Fitting an Antibody to a Predicted Nucleotidyltransferase from Chitinophaga

The starting design was an antibody Fv that sat across a helical face of its target, a predicted nucleotidyltransferase from Chitinophaga, and reached the neighboring strand and loops. Nothing here was measured: every structure and every verdict on binding was computed.

The target sequence: MHTYLTDRLPAIREACLIHRIKTLYVFGSVVDGRFRPGESDIDMWVELKRMRKADQAPTLLQIWLSFQQILACEVDLLPKSAIRGVHFKRYLQLYQVKIFDAEDF

The starting antibody, numbered sequentially along each chain: VH: EVQLVESGAEVKKPGSSVKVSCKASGGSFDFSLDSWVRQAPGQGLEWMGGIFPVIGLANYAQKFQGRVTITADRSTSTVYMELSGLRSEDTAVYYCARLEGFLTPIRLDLWGRGTLVTVSS VL: QSVLTQPPSASGTPGQRVTISCSGSSSNIGRYSRYWYQQLPGTAPKLLIYRNNKRPSGVPDRFSGSKSGTSASLAISGLRSEDEADYYCATFVFRTLVYVFGGGTKLTVL

Predicted starting complex, target first:
Amino acid sequence: MHTYLTDRLPAIREACLIHRIKTLYVFGSVVDGRFRPGESDIDMWVELKRMRKADQAPTLLQIWLSFQQILACEVDLLPKSAIRGVHFKRYLQLYQVKIFDAEDF
Amino acid sequence: EVQLVESGAEVKKPGSSVKVSCKASGGSFDFSLDSWVRQAPGQGLEWMGGIFPVIGLANYAQKFQGRVTITADRSTSTVYMELSGLRSEDTAVYYCARLEGFLTPIRLDLWGRGTLVTVSS
Amino acid sequence: QSVLTQPPSASGTPGQRVTISCSGSSSNIGRYSRYWYQQLPGTAPKLLIYRNNKRPSGVPDRFSGSKSGTSASLAISGLRSEDEADYYCATFVFRTLVYVFGGGTKLTVL
């Protein structure tokens, strides 16, 4: 996992607590050595803690804005419900890295 | 598929205000930055401001701060831009556009056809 | 405030490769990703490149983007007469939540 992200993990994890994230994962270039600061996106997927359906969209947008401000780069943020397809699920099982779990706090 | 439809062309006198609407037809609007971009005759594109409708958060270019107000009506999928204190240099085509998005990586590039606002005495 | 600088014009002949530059006036603007738009005469702008180097579906691969530091480039290979248009770079500044366009480059195909 690239040091650009690891250096910023404390702020990311604090934002996860504020925005009621259950688990947060990274994948793509930030974990496979291709990441280039100032050029690459950071790919993430998130599971939210239980909440009303009406609160999910505002919460996801706030998370996305917060992470882009913390990381100062584009973030591709996928909710758990967008994780579909056998090939993509297999890719994630092999290459994803968990960076936050609410049960650890 | 989603299309953006702006209100019709307007002719205004200096010192007045204009309010332009932009209605999204179909689809979800919840995760986009719904923007207003203007282009004066023979000039470049100028971002005026935008709103994230799902949280009601609007931001404006410094040049237009205090003169522009952007609002959203989620029940009608419509975004409004009001520009006050009109001058002749405000004569331009005004586009509504979705320039950033969340739910799918930014692959949405949706622009209205533009609406001409003419300011003349 | 934030300025993205483009040359006002560029030209090439059919079949050539042309590049259009876009530089930020400071690291606070220049570090953010670049977007590129094509505007054909009398039409709304169309996104060519997002997040420095990604193409939307339907954009030919002869359009490519790159960024190094605060400077970005749009490259058009295999230049065609229908590429004659105005080209704008843009960025989204996450700290202030504002979108910024460059001044535009008029591309002439000779």
């Amino acid at each position: 996992m690239h040091t650009y992200l690891t250096d910023r993990l404390p702020a990311i994890r604090e934002a996860c607590l504020i925005h009621r994230i259950k688990t947060l994962y990274v994948f793509g270039s930030v974990v496979d050595g291709r990441f280039r600061p100032g050029e690459s996106d950071i790919d993430m997927w998130v599971e939210l803690k239980r909440m009303r359906k009406a609160d999910q969209a505002p919460t996801l947008l706030q998370i996305w804005l917060s992470f882009q401000q913390i990381l100062a780069c584009e973030v591709d943020l996928l909710p758990k419900s967008a994780i579909r397809g056998v090939h993509f699920k297999r890719y994630l099982q092999l290459y994803q890295v968990k960076i936050f779990d609410a049960e650890d706090f | 598929e989603v299309q953006l439809v702006e209100s019709g062309a307007e002719v205004k006198k200096p010192g007045s205000s204009v309010k332009v609407s932009c209605k999204a037809s179909g689809g979800s609007f919840d995760f986009s930055l719904d923007s207003w971009v203007r282009q004066a005759p023979g000039q470049g594109l100028e971002w005026m401001g935008g709103i994230f409708p799902v949280i009601g958060l609007a931001n404006y270019a410094q040049k237009f701060q205090g003169r522009v107000t952007i609002t959203a009506d989620r029940s009608t999928s419509t975004v409004y831009m009001e520009l006050s204190g009109l001058r002749s240099e405000d004569t331009a085509v005004y586009y509504c556009a979705r320039l950033e998005g969340f739910l799918t990586p930014i692959r949405l590039d949706l622009w209205g056809r533009g609406t001409l606002v003419t300011v003349s005495s | 405030q934030s300025v993205l600088t483009q040359p006002p014009s560029a030209s090439g002949t059919p079949g050539q490769r042309v590049t259009i530059s876009c530089s930020g006036s400071s690291s606070n603007i220049g570090r953010y990703s670049r977007y590129w738009y094509q505007q054909l005469p009398g039409t709304a702008p169309k996104l060519l490149i997002y997040r420095n180097n990604k193409r939307p579906s339907g954009v030919p691969d002869r359009f490519s983007g790159s960024k190094s530091g605060t400077s970005a480039s749009l490259a058009i290979s295999g230049l065609r007469s229908e590429d004659e248009a105005d080209y704008y770079c843009a960025t989204f500044v996450f700290r202030t939540l504002v979108y910024v366009f460059g001044g535009g480059t008029k591309l002439t195909v000779l």

Heavy-chain Phe31, Phe52, Val54 and Ile55 covered the target's largely hydrophobic stretch from Ala57 to Leu65, while heavy-chain Phe102 met its Leu60, Trp64 and Leu77. Light-chain Phe94 lay over target Gln68, Cys73 and Glu74, and light-chain Arg51 formed salt bridges with target Asp41 and Asp76. Each design was compared with the best so far, which we will call the parent sequence.

We began with heavy-chain Phe52 to Tyr and Val54 to Leu, plus light-chain Arg31 to Gly. Predicted binding improved greatly, and this became the parent sequence. In CDR-H2, Tyr52 kept target Leu61 and Leu65 but left Trp64, while Leu54 met the same Ala57, Pro58 and Leu61 as valine had. Gly31 gave up a faint contact with target Ala72. The longer leucine may have filled its hydrophobic site better, but no mutation was tested alone.

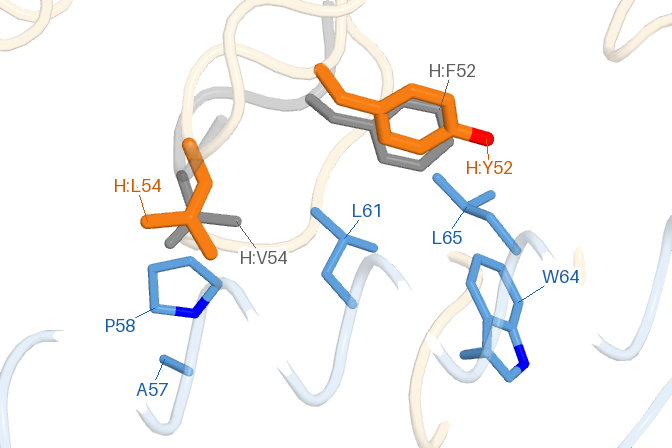
Heavy-chain Val54 to Leu and Phe52 to Tyr near target Pro58, Leu61 and Leu65, with old side chains gray, new ones orange and target residues blue. Throughout, dashed lines are the polar contacts of just the one model drawn; only those that persist from model to model count as bonds in the text.

Next came light-chain Phe92 to Arg and Arg95 to Ser, both in CDR-L3. Binding-wise, the variant was predicted to be improved, and it became the parent sequence. Arg92 brushed target Trp64, Leu65 and Gln68, where phenylalanine had made no lasting contact. Ser95 preserved the backbone hydrogen bond to target Gln69, and light-chain Leu97 gained contact with target Leu65. Perhaps the loop settled more closely against the helix.

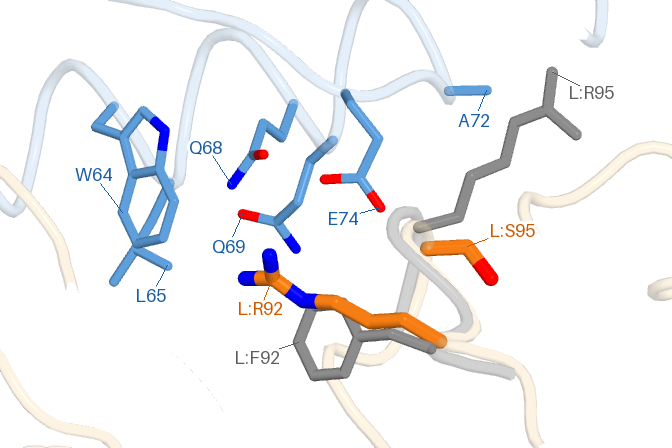
Light-chain Arg95 to Ser and Phe92 to Arg near target Trp64, Gln68 and Gln69.

With heavy-chain Arg107 to Gly and light-chain Phe94 to Pro, the modelled antibody was seemingly a weaker binder. Neither residue at 107 engaged the target. Pro94 retained target Gln68, Ala72 and Cys73 but lost Glu74. CDR-H3 also rearranged, with heavy-chain Phe102 leaving target Trp64 and Leu77 and heavy-chain Leu103 taking them up. Either disturbance could have been costly.

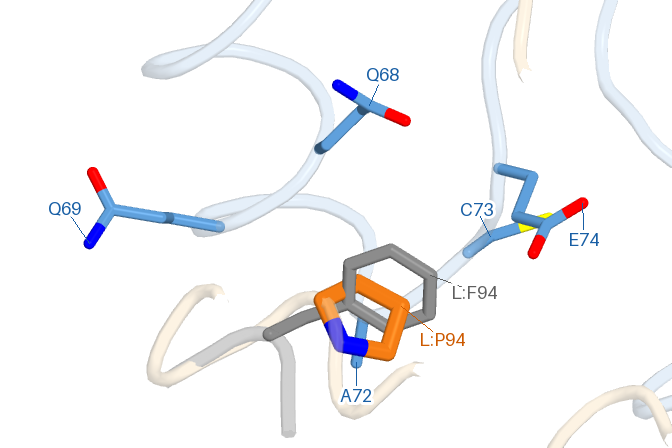
Light-chain Phe94 to Pro beside target Gln68, Cys73 and Glu74.

Pairing heavy-chain Pro105 to Ser with light-chain Phe94 to Pro seemed, in the prediction, to hurt binding. Position 105 stayed off the target, while Pro94 again missed target Glu74. Heavy-chain Arg107 gained a salt bridge to that glutamate, but light-chain Lys67 and Ser95 lost hydrogen bonds to target Gly38 and Gln69.

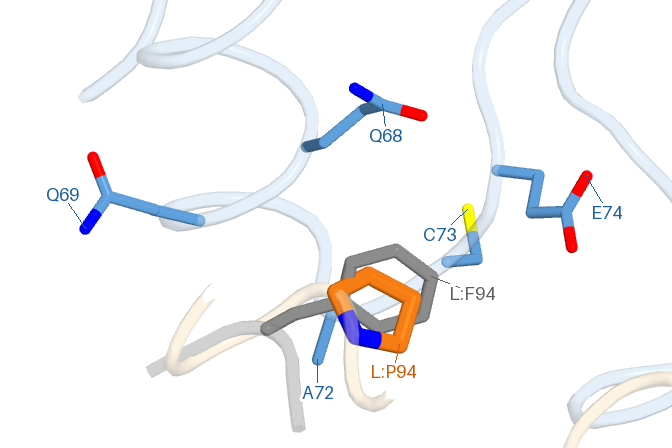
Light-chain Phe94 to Pro with target Gln69, Ala72 and Glu74.

The computed outcome of light-chain Phe94 to Pro and Leu97 to Arg was a loss of binding. Pro94 fell short of target Glu74, and Arg97 kept target Leu65 but lost Gln69. Light-chain Arg92 gained a hydrogen bond to target Gln68 and a salt bridge to Glu74, which apparently could not replace the nonpolar packing.

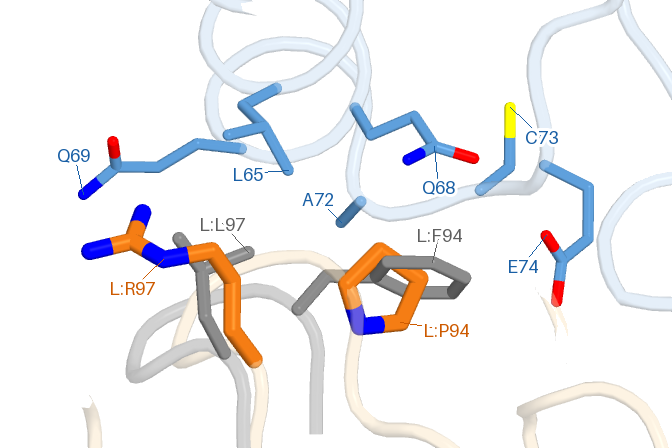
Light-chain Phe94 to Pro and Leu97 to Arg near target Leu65, Gln69 and Glu74.

Together, light-chain Tyr32 to Asn, Val93 to Asp and Phe94 to Pro hindered predicted binding. Asn32 lost the tyrosine's contact with target Ala72, Pro94 held only Gln68 and Cys73, and position 93 remained uninvolved. Heavy-chain Leu54 also came away from the target helix, so removing both aromatic rings may have unsettled the wider interface.

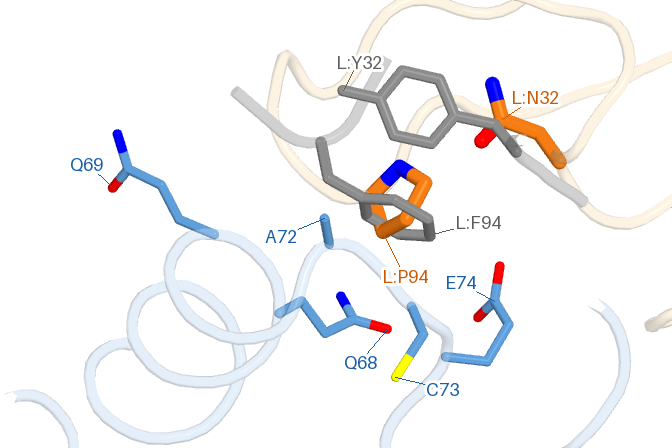
Light-chain Phe94 to Pro and Tyr32 to Asn near target Ala72, Cys73 and Glu74.

We then examined heavy-chain Gly56 to Asn with light-chain Phe94 to Pro, and modelled binding worsened. Position 56 made no lasting contact either way. Pro94 lost target Glu74, and light-chain Ser95 lost its bond to target Gln69. The proline's poor showing with such varied partners suggested that its small, backbone-constraining ring could not substitute for a broad aromatic one.

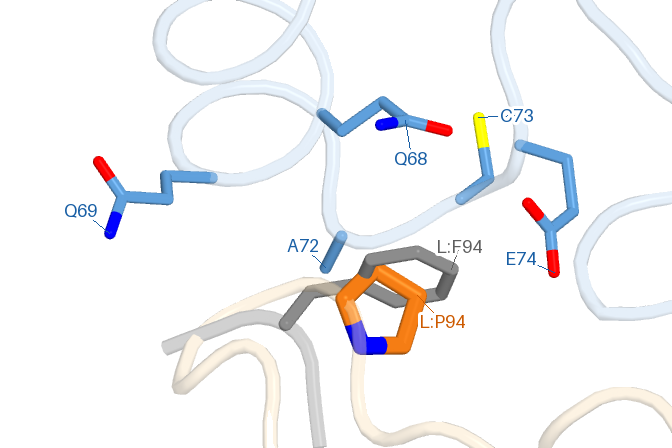
Light-chain Phe94 to Pro among target Gln68, Gln69 and Glu74.

A design carrying light-chain Tyr32 to Leu, Arg92 to Leu and Leu97 to Thr had impaired predicted binding. Leu32 only grazed target Ala72, Leu92 no longer reached the helix, and Thr97 left target Gln69 and scarcely met Leu65. These shorter side chains probably left the surface less well covered.

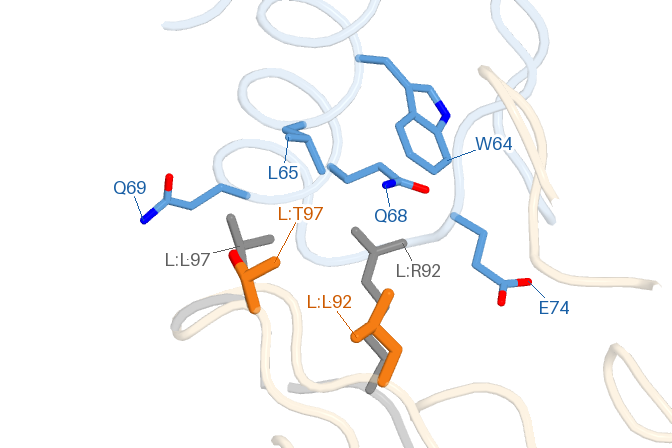
Light-chain Leu97 to Thr and Arg92 to Leu near target Leu65, Gln68 and Gln69.

Modelled with heavy-chain Arg107 to Tyr and light-chain Ser33 to Asn and Arg51 to Tyr, the antibody was seemingly no different as a binder, so the parent sequence stayed. Tyr51 traded salt bridges with target Asp41, Glu74 and Asp76 for a hydrogen bond to Glu74. Asn33 lightly met target Gly38, Glu39 and Glu74, and position 107 remained clear. Exposed salt bridges compete with water, which may explain why these appeared replaceable.

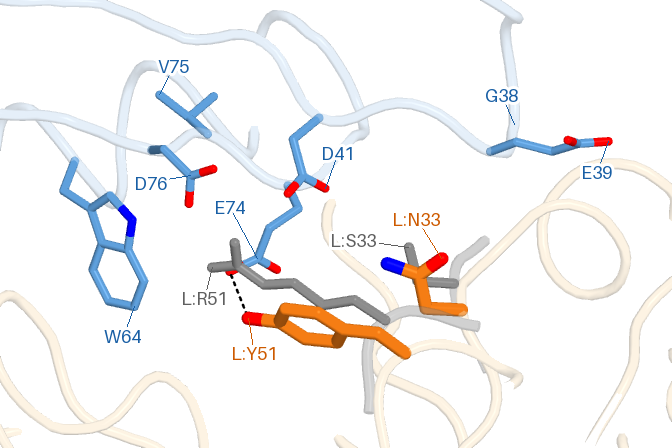
Light-chain Arg51 to Tyr and Ser33 to Asn near target Asp41, Glu74 and Asp76.

Heavy-chain Asp34 to Phe, Phe102 to Val and Leu103 to Phe appeared to hurt modelled binding. Val102 kept target Leu61 and Trp64 but lost Leu60 and Leu77. Phe103 moved from target Pro79 to Leu60, and position 34 stayed out of contact. Valine was probably too short to span the hydrophobic patch between helix and strand.

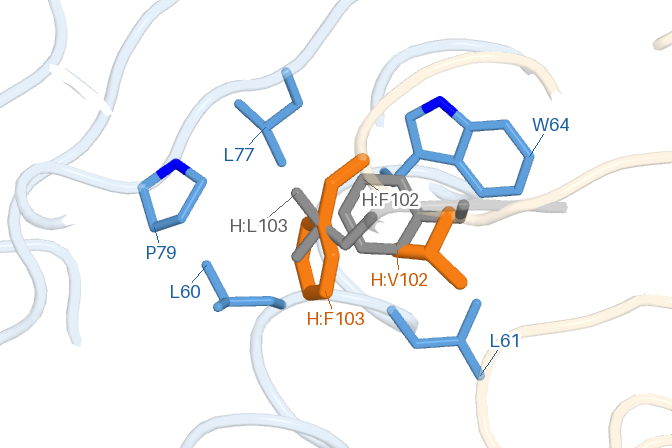
Heavy-chain Phe102 to Val and Leu103 to Phe near target Leu60, Leu77 and Pro79.

For heavy-chain Asp30 to Tyr and Phe102 to Leu, with light-chain Tyr32 to Arg, the predicted outcome was a loss of binding. Leu102 kept all the phenylalanine's partners, Tyr30 newly grazed target Leu61, and Arg32 only skimmed target Gly38 and Ala72. The contacts offered no clear explanation, although aromatic rings at 102 and 32 may have fitted more snugly.

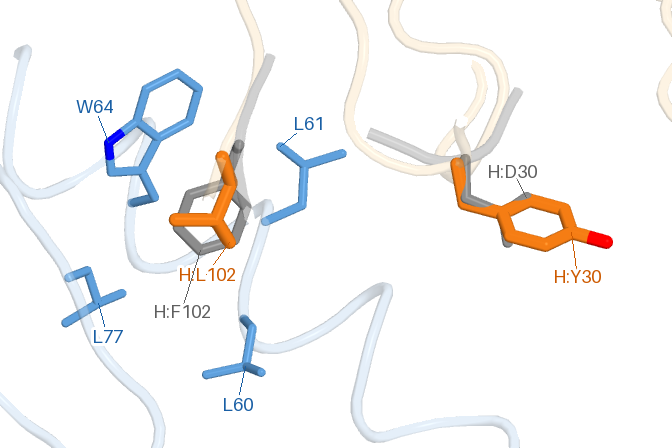
Heavy-chain Phe102 to Leu and Asp30 to Tyr near target Leu60, Leu61 and Trp64.

Combining heavy-chain Tyr52 to Arg with light-chain Lys54 to Ile severely hindered predicted binding. Arg52 lost target Leu61 and Leu65, and Ile54 lost a marginal contact with target Asp41. The antibody shifted, pulling heavy-chain Phe31 off target Ala57 and heavy-chain Leu54 off Pro58 and Leu61. Placing a charge against the target's leucines was the likelier cause.

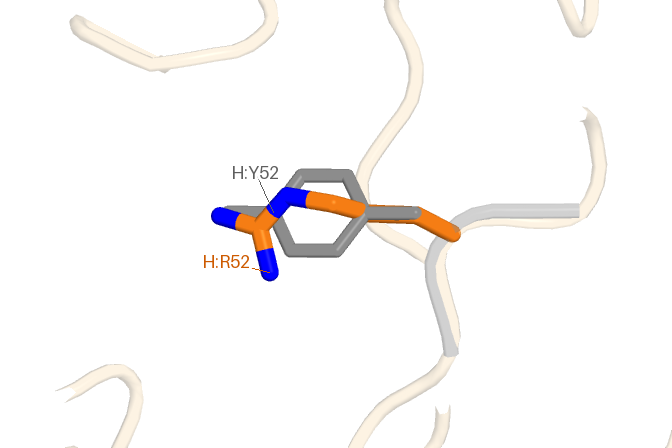
Heavy-chain Tyr52 to Arg, with the old binder laid onto the new pose and no target residue near enough to draw.

The next mutations were heavy-chain Leu103 to Tyr and light-chain Gly31 to Leu and Tyr35 to Phe. Computed binding held, and the parent sequence was retained. Tyr103 added target Leu78 and Ala82 to Pro79, while Leu31, like glycine, just grazed target Gly38. Lacking the hydroxyl, Phe35 lost the hydrogen bond to target Glu74, but light-chain Ser33 formed one, possibly compensating.

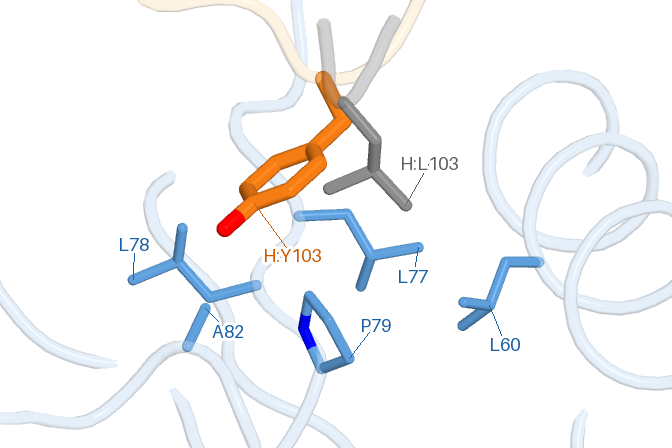
Heavy-chain Leu103 to Tyr beside target Leu78, Pro79 and Ala82.

With heavy-chain Phe102 to Ile and Leu103 to Trp, plus light-chain Phe94 to Leu, predicted binding was impaired. Ile102 lost target Leu61 and exchanged packing against Leu77 for a backbone hydrogen bond. Leu94 lost target Glu74. Trp103 reached beyond target Pro79 to Leu77, Leu78 and Ala82, but that extra coverage apparently did not repay losing both phenylalanines.

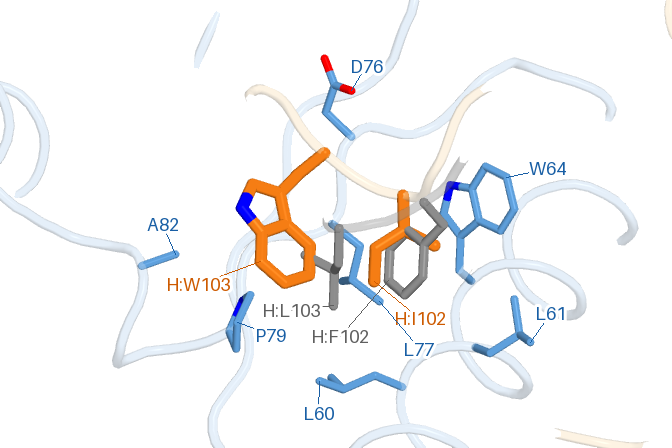
Heavy-chain Phe102 to Ile and Leu103 to Trp near target Trp64, Leu77 and Pro79.

The variant with heavy-chain Pro105 to Ser and light-chain Gly30 to Arg seemingly bound no differently in the model, and was not carried forward. Neither position engaged the target before or after. Since Ser105 was tolerated here, light-chain Pro94 looked more responsible for the decline when those two were paired.

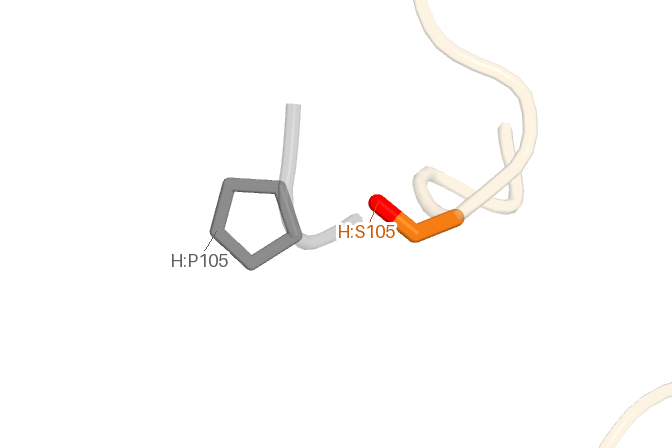
Heavy-chain Pro105 to Ser, with the old binder laid onto the new pose and no target residue within drawing range.

Light-chain Tyr32 to Met, Phe94 to Leu and Leu97 to Pro seemed to hurt predicted binding. Met32 only brushed target Ala72, Leu94 lost it, and Pro97 left target Leu65 and Gln69. Light-chain Ser95 also lost its backbone bond to Gln69, perhaps because proline reshaped the loop.

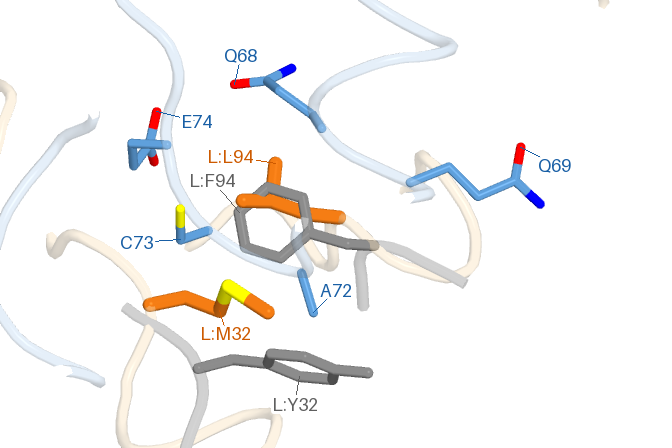
Light-chain Phe94 to Leu and Tyr32 to Met near target Gln68, Ala72 and Cys73.

The computed outcome of heavy-chain Leu54 to Tyr and Leu103 to Val, with light-chain Gly31 to Thr, was a large loss of binding. The complex could not be placed reliably, so no new contacts could be read. Tyrosine may have been too bulky for the site at target Ala57, Pro58 and Leu61, though the other mutations could have contributed.

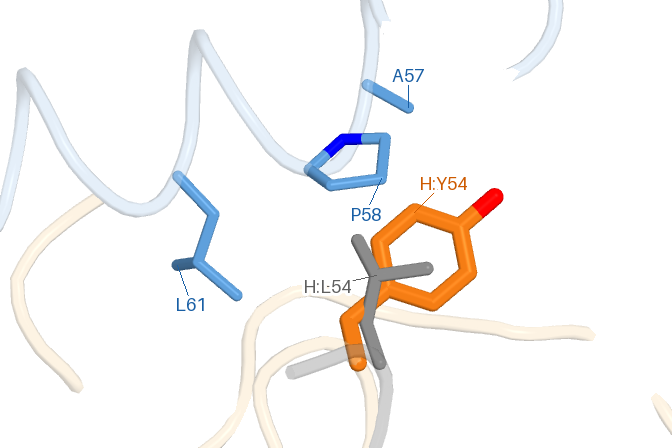
Heavy-chain Leu54 to Tyr, laid onto the earlier design's pose beside target Ala57, Pro58 and Leu61.

Heavy-chain Tyr52 to Met and Phe102 to Leu greatly hindered modelled binding. Here too, no trustworthy arrangement emerged. Both original rings had rested against target Leu61, and flexible aliphatic replacements may have left that patch without a firm partner.

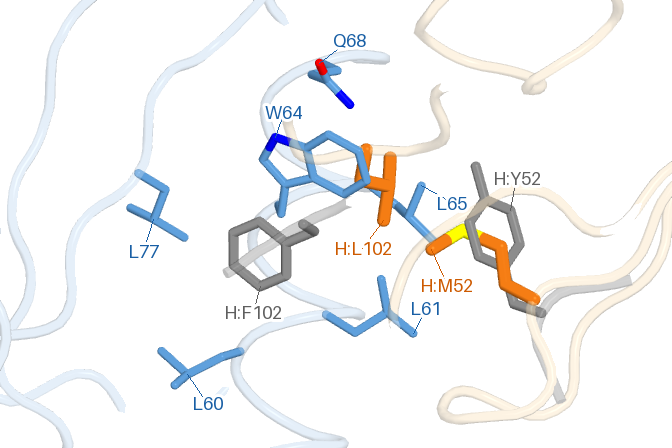
Heavy-chain Phe102 to Leu and Tyr52 to Met, laid onto the earlier design's pose near target Leu61, Trp64 and Leu65.

The best overall was the second design, carrying heavy-chain Tyr52 and Leu54 and light-chain Gly31, Arg92 and Ser95. It was predicted to bind far better than the start, with a confidently modelled interface.

Its sequence: VH: EVQLVESGAEVKKPGSSVKVSCKASGGSFDFSLDSWVRQAPGQGLEWMGGIYPLIGLANYAQKFQGRVTITADRSTSTVYMELSGLRSEDTAVYYCARLEGFLTPIRLDLWGRGTLVTVSS VL: QSVLTQPPSASGTPGQRVTISCSGSSSNIGGYSRYWYQQLPGTAPKLLIYRNNKRPSGVPDRFSGSKSGTSASLAISGLRSEDEADYYCATRVFSTLVYVFGGGTKLTVL

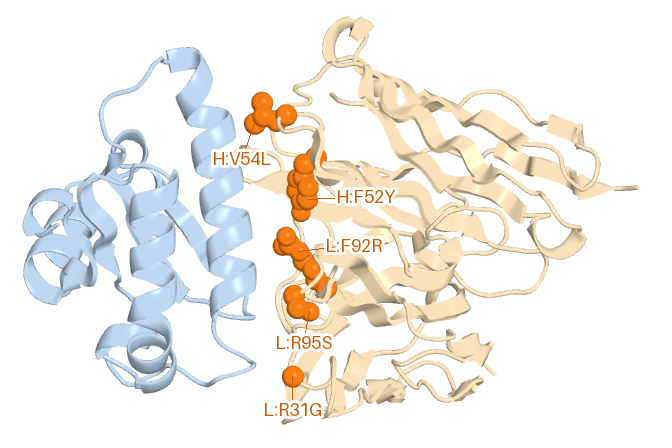
The whole final complex, with the target pale blue, the binder pale orange and side chains that differ from the start as orange spheres.

What did this target want? Since mutations always came in groups, the lessons were inferences. The predictions favored hydrophobic coverage of the target helix: an aromatic ring at heavy-chain 52 against Leu61 and Leu65, leucine at heavy-chain 54 against Ala57 and Pro58, and phenylalanine at heavy-chain 102 spanning Leu60, Trp64 and Leu77. On the light chain they favored Phe94 and Tyr32 around target Ala72, and Leu97 against target Leu65 and Gln69, with Arg92 and Ser95 alongside.

The target's acidic patch around Glu74 was more accommodating, accepting arginine or tyrosine at light-chain 51, and heavy-chain 103 tolerated tyrosine without a net gain. The predictions argued against proline at light-chain 94 or 97, charge at heavy-chain 52, possibly a bulky ring at heavy-chain 54, and above all replacing the aromatic rings that carried the interface with nonaromatic side chains.